# Side-chain swaps in a minibinder against an ArsR family regulator

The target was an ArsR family transcriptional regulator from Alphaproteobacteria.

Target sequence: MRQAVTQEELEEAAGMFAALADPARLKILLRLGPGEMSVSDLTDALGEKLTTVSARLKVLYGARLVGRMRRGKQVFYHLADDHVMALVASAVDHACEDH

Starting binder sequence: SRRRRRLRRAFLSFFRRNMRYNRIIRRHKSEEADKARKAAFEMFDLLEEAMDNPEVDIEEVFRRLREGFRKLREYVEKIQQ

All structures and binding outcomes here were predicted by computer, and none was measured.

## The two helices and the target patch from L30 to P34

The first mutant combined binder swaps R16H and F44K. R16, on helix 1, had touched target A89 and hydrogen-bonded to S90; F44, on helix 2, had covered target L30, R31 and P34. Modelling suggested that the pair severely hindered recognition. No reliable bound arrangement emerged, possibly because lysine brought positive charge to a largely nonpolar patch beside target R31. The starting design remained the parent, meaning the best design so far.

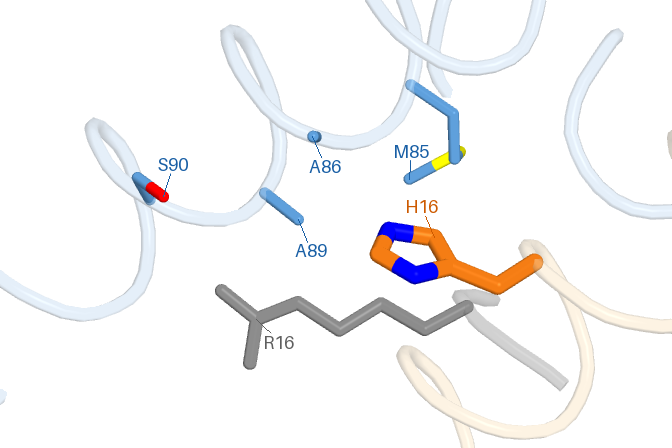
R16H near target M85, A86, A89 and S90, with the old side chain gray, the new one orange and target residues blue. Throughout, dashed lines are the polar contacts of just the one model drawn; the text counts only contacts that most of the models share.

Next came R5K, at a helix 1 position with no lasting contact, and F44L, over target L30, R31 and P34. In the prediction, these swaps seemed to hurt binding, and they were dropped. K5 formed a salt bridge with target D98, while L44 kept R31 and P34 but lost L30. Leucine may have covered this patch less fully than a ring.

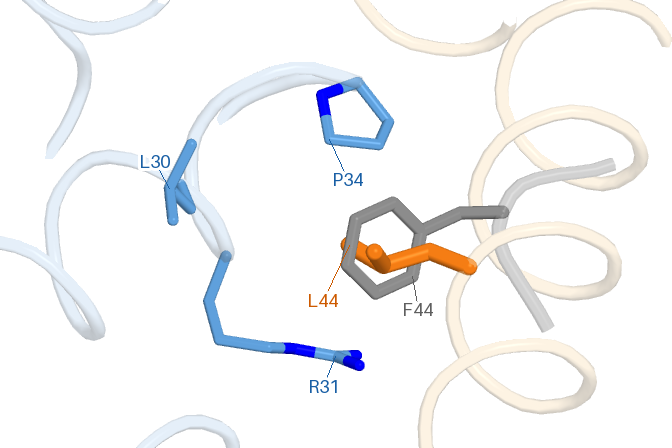
F44L beside target L30, R31 and P34.

F15L and M19N changed the middle of helix 1. F15 had contacted target L30, G33, L79, M85, V88 and A89, and M19 had lain against D82 and M85. With both present, the predicted hold tightened greatly, and this mutant became the parent. L15 touched only target M85, while N19 kept methionine's partners and added a hydrogen bond to the backbone of target D82. An amide may have suited that polar spot, or leucine may have relieved crowding; their contributions were not separated.

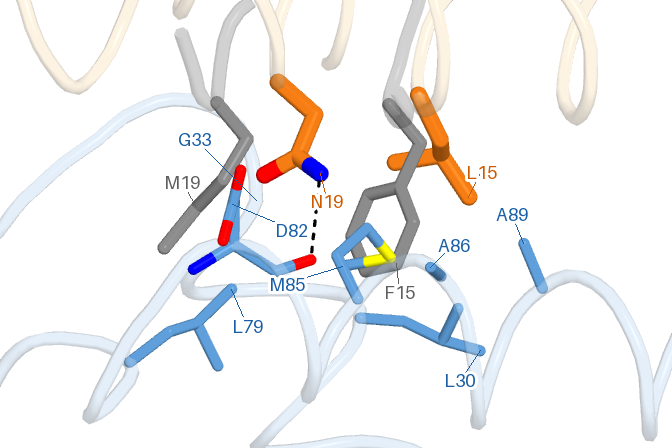
F15L and M19N among target L30, G33, L79, D82, M85, A86 and A89.

On helix 2, F41Y altered a ring resting on target P34, G35 and M37, and D45Q replaced an acid paired with target R31. They left the modelled hold far looser than the parent's and were discarded. Y41 only grazed target P34, and Q45 had no stable partner, although binder E48 picked up R31. Lost loop packing, lost charge or both could have been responsible.

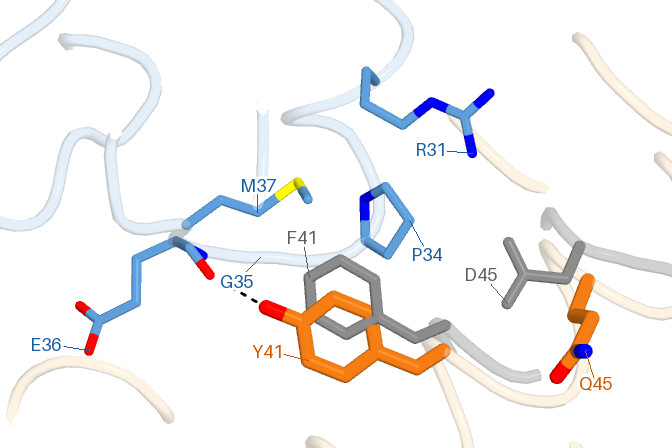
F41Y and D45Q with target R31, P34, G35, E36 and M37.

R16I came with A40L. In this parent, R16 touched target A89 and formed a salt bridge with D93, while A40, on helix 2, met target P34. Once the swaps were introduced, the computed interaction weakened, so the parent stayed. I16 still touched target A89 and L40 still met P34, but the salt bridge was gone and binder F14 lost P34. Extra nonpolar bulk apparently did not compensate.

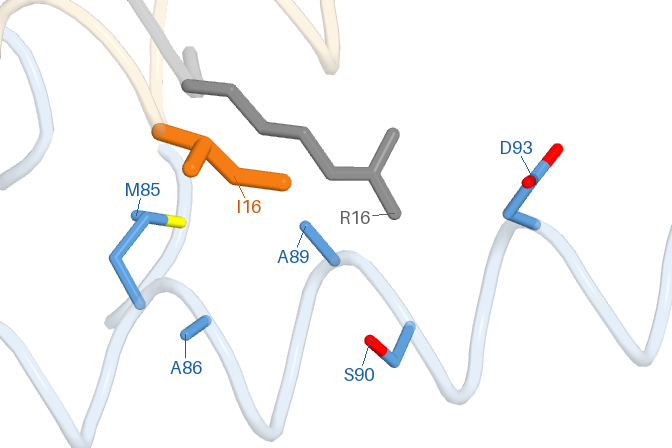
R16I near target M85, A86, A89, S90 and D93.

A40G removed the methyl group against target P34, and F44Y added a hydroxyl to the ring over target L30, R31 and P34. The model suggested greatly enhanced recognition, and both swaps entered the parent. G40 only brushed the proline, while Y44 kept all three partners. Binder L15 gained target L30, and binder E48 paired with target R31, though a few helix 1 contacts were lost. The helices may have settled differently, but no hydrogen bond from the new hydroxyl to the target explained the gain.

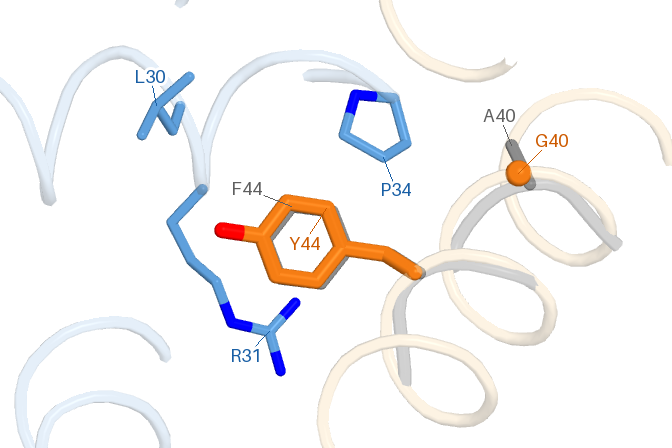
F44Y and A40G beside target L30, R31 and P34.

## Target D93 and the loop from P34 to M37

R16V and R37L replaced two binder arginines: R16 had packed and paired with target D93, and R37, on helix 2, had skimmed target P34. The pair seemed to hurt predicted binding badly and was not kept. V16 scarcely reached target M85, A86 and A89, and L37 met G35. Binder N19 lost its contacts with target D82. As with isoleucine, a short nonpolar residue at 16 probably could not replace the salt bridge.

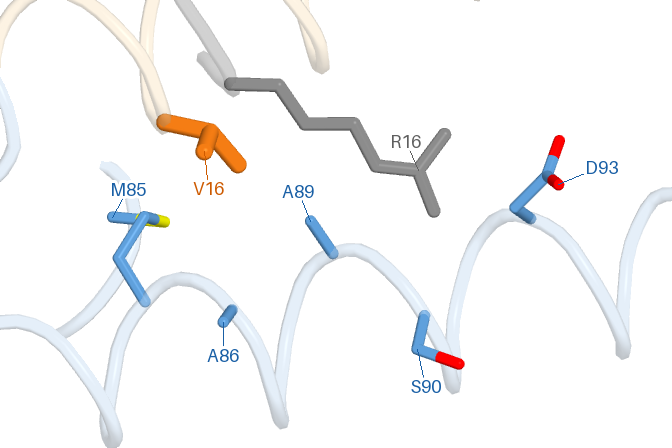
R16V near target M85, A86, A89, S90 and D93.

N22A and F41H followed. N22, on helix 1, had hydrogen-bonded to the backbone of target G33, and F41 had covered target P34, G35 and M37. With these swaps present, the modelled hold loosened sharply, and the parent stood. A22 made no lasting contact, whereas H41 retained all three loop partners. The missing hydrogen bond and the more polar ring were both plausible costs.

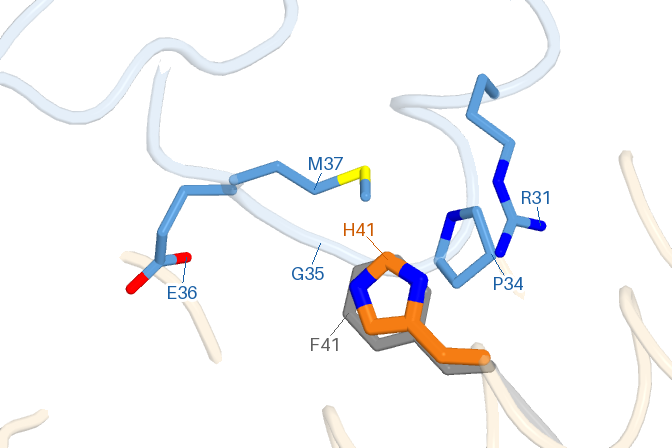
F41H with target R31, P34, G35, E36 and M37.

R37I changed the arginine at the edge of target P34, and F41E changed the ring on target P34, G35 and M37. They left the predicted hold much looser than the parent's and were set aside. The model found no trustworthy placement, so new contacts could not be read. A carboxylate probably suited the nonpolar proline and methionine poorly, especially near target E36.

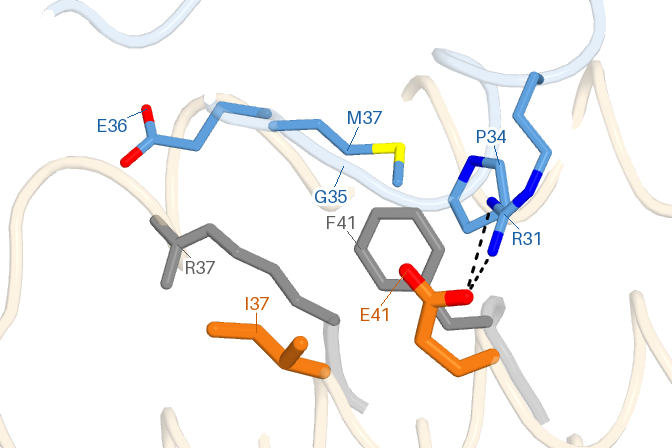
F41E and R37I with target R31, P34, G35, E36 and M37.

Another mutant joined F41H, on that same loop, to N18L, where the helix 1 asparagine had lightly touched target G33 and P34. Once both were introduced, the computed interaction weakened greatly, and neither was kept. L18 rested on target P34, and H41 kept its loop contacts while hydrogen-bonding to target R31. However, binder E48 lost R31 and binder L15 lost target L30, which may have outweighed the additions.

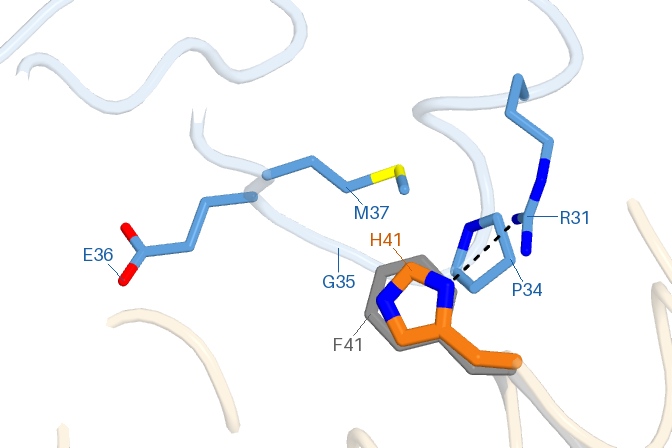
F41H beside target R31 and loop residues P34 to M37.

F41H, over target P34, G35 and M37, was also paired with R20K, at a helix 1 position without a stable target contact. The model suggested that this hindered recognition, so the parent was retained. K20 stayed unengaged, and H41 added a hydrogen bond to the backbone of target G35. The mild companion swap made histidine the likelier cause. In all three histidine mutants, binder E48 lost its salt bridge to target R31.

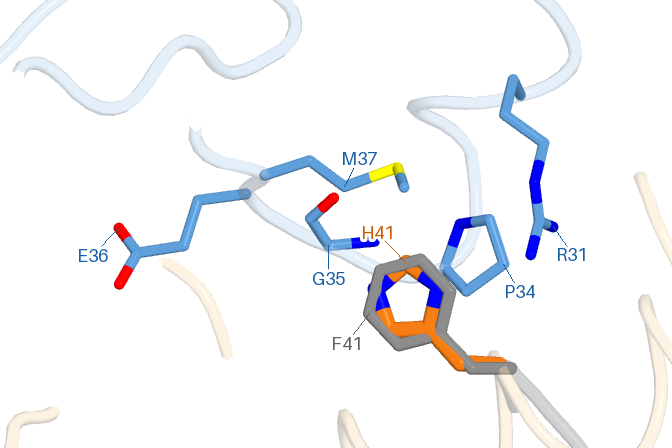
F41H and target R31, P34, G35, E36 and M37.

## Around target R31 and C96

R37L was combined with Y44F. R37 had grazed target P34, and Y44 had covered target L30, R31 and P34. The swaps seemed very damaging to predicted binding and were dropped. L37 met target G35, and F44 kept tyrosine's partners, but binder L15, R16 and R23 lost packing against target L30, D93 and D82, respectively. This suggested a shift reaching across to helix 1.

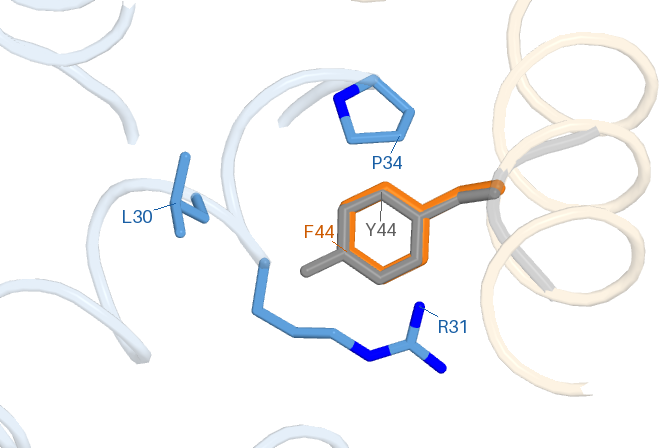
Y44F beside target L30, R31 and P34.

Y44F, on the same patch, next came with D45E, which lengthened the acid paired with target R31. With both present, the computed hold loosened greatly, leaving the parent in place. F44 again kept its three partners, while E45 made no steady contact. Both phenylalanine mutants lost the contact between binder L15 and target L30, hinting that tyrosine helped seat the binder, though neither isolated it.

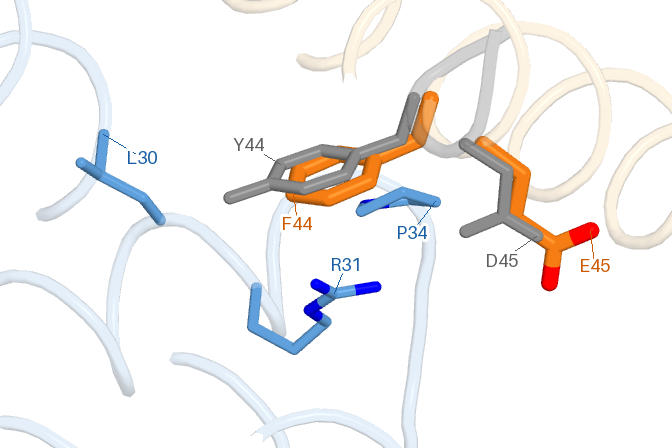
Y44F and D45E with target L30, R31 and P34.

R8K changed a helix 1 residue lying against target C96, and E48R reversed a helix 2 charge paired with target R31. They left the modelled hold far looser than the parent's and were not carried forward. K8 still touched target C96, but R48 found no partner, and binder R16 lost target D93. Putting a positive charge near the target's arginine was the likelier problem.

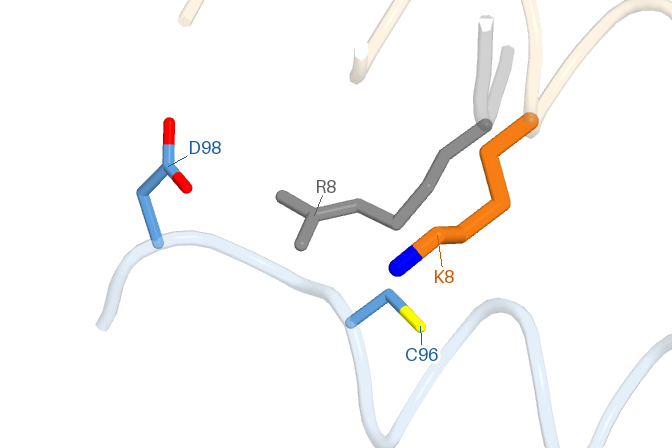
R8K near target C96 and D98.

## The rim around target P34

F14M and G40M replaced two binder residues that had only brushed target P34. Once they were introduced, the predicted interaction weakened sharply, and the parent stayed. M14 made no lasting contact, M40 lay against the proline, and binder R16 lost its salt bridge to target D93. Together with the earlier leucine, this suggested that bulk at 40 disturbed the fit, although both came with another swap.

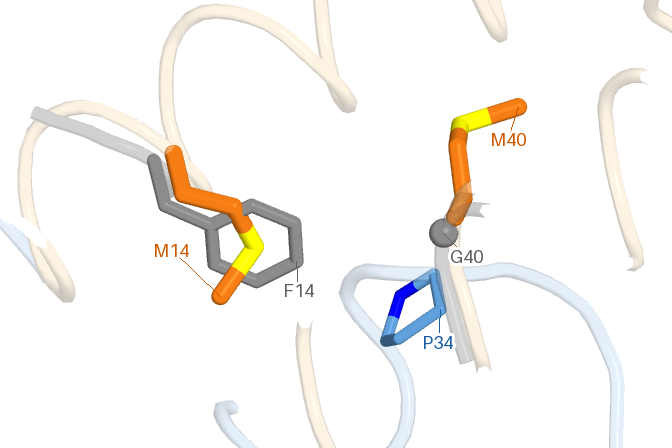
G40M and F14M around target P34.

R8G removed the side chain touching target C96, and N18Q lengthened the amide skimming target G33 and P34. Modelling suggested poorer recognition, and the pair was discarded. G8 had no stable contact, while Q18 settled against target P34. That gain may not have offset the lost contact or glycine's tendency to destabilize helices.

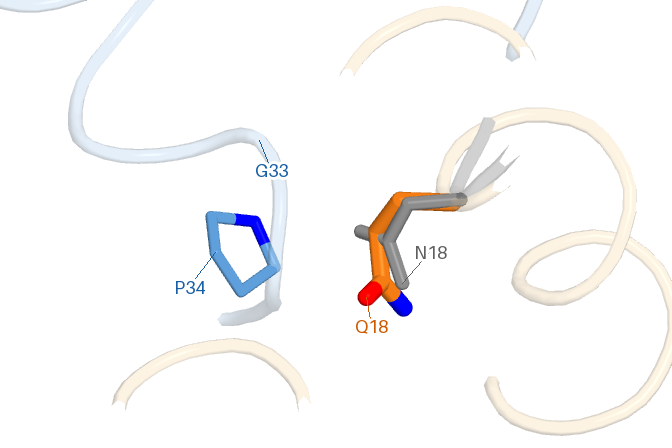
N18Q beside target G33 and P34.

L15F restored the ring where leucine had touched target L30 and M85, and R26Y replaced a helix 1 arginine that scarcely reached target D81 and D82. The pair seemed to hurt computed binding and was not adopted. F15 kept leucine's partners. Y26 hydrogen-bonded to the backbones of target L32, G35 and L79 and packed against those residues, P34 and H78. Meanwhile binder N19 lost target D82, so the new contacts may have come at the expense of a more useful one.

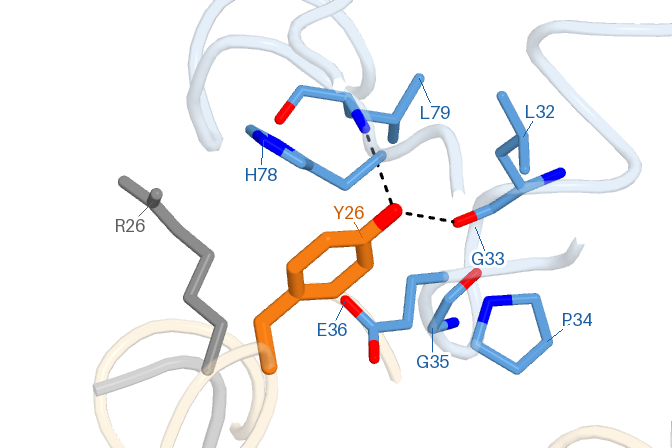
R26Y among target L32, G33, P34, G35, E36, H78 and L79.

## The whole interface

The best design carried F15L, M19N, A40G and F44Y, and its predicted binding was far better than the start's, with a confidently modelled interface.

Final binder sequence: SRRRRRLRRAFLSFLRRNNRYNRIIRRHKSEEADKARKAGFEMYDLLEEAMDNPEVDIEEVFRRLREGFRKLREYVEKIQQ

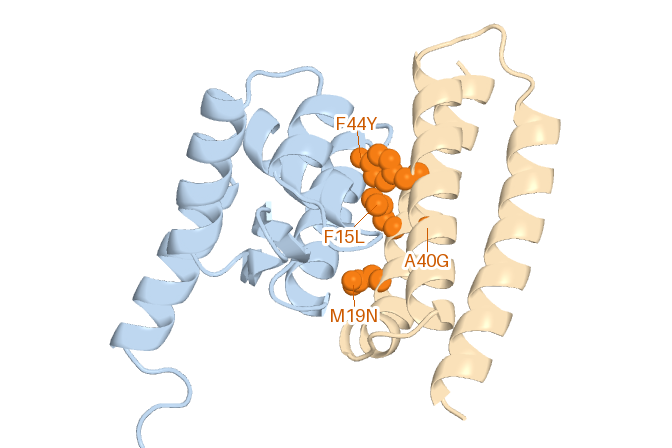
The final complex, with the target pale blue, the binder pale orange and side chains that differ from the start as orange spheres.

Because swaps came in pairs, preferences at single positions remained inferences. On helix 1, the predictions favored leucine at 15 against target L30 and M85, asparagines at 19 and 22 bonding to the backbones of target D82 and G33, and arginine at 16 paired with target D93. Binder R8 on target C96, binder L12 on target V92 and D93, and binder R23 paired with target D82 supported that face.

On helix 2, they favored phenylalanine at 41 on target P34, G35 and M37, tyrosine at 44 over target L30, R31 and P34, and minimal bulk at 40. Aspartate at 45 and glutamate at 48 supplied the negative charge for target R31.

The predictions disfavored mutants with more polar residues at 41, nonaromatic residues at 44, replacements for arginine at 16, or changes to either of those acids. They often preferred keeping this arrangement of nonpolar packing, backbone hydrogen bonds and salt bridges to gaining extra contacts around the target's loop.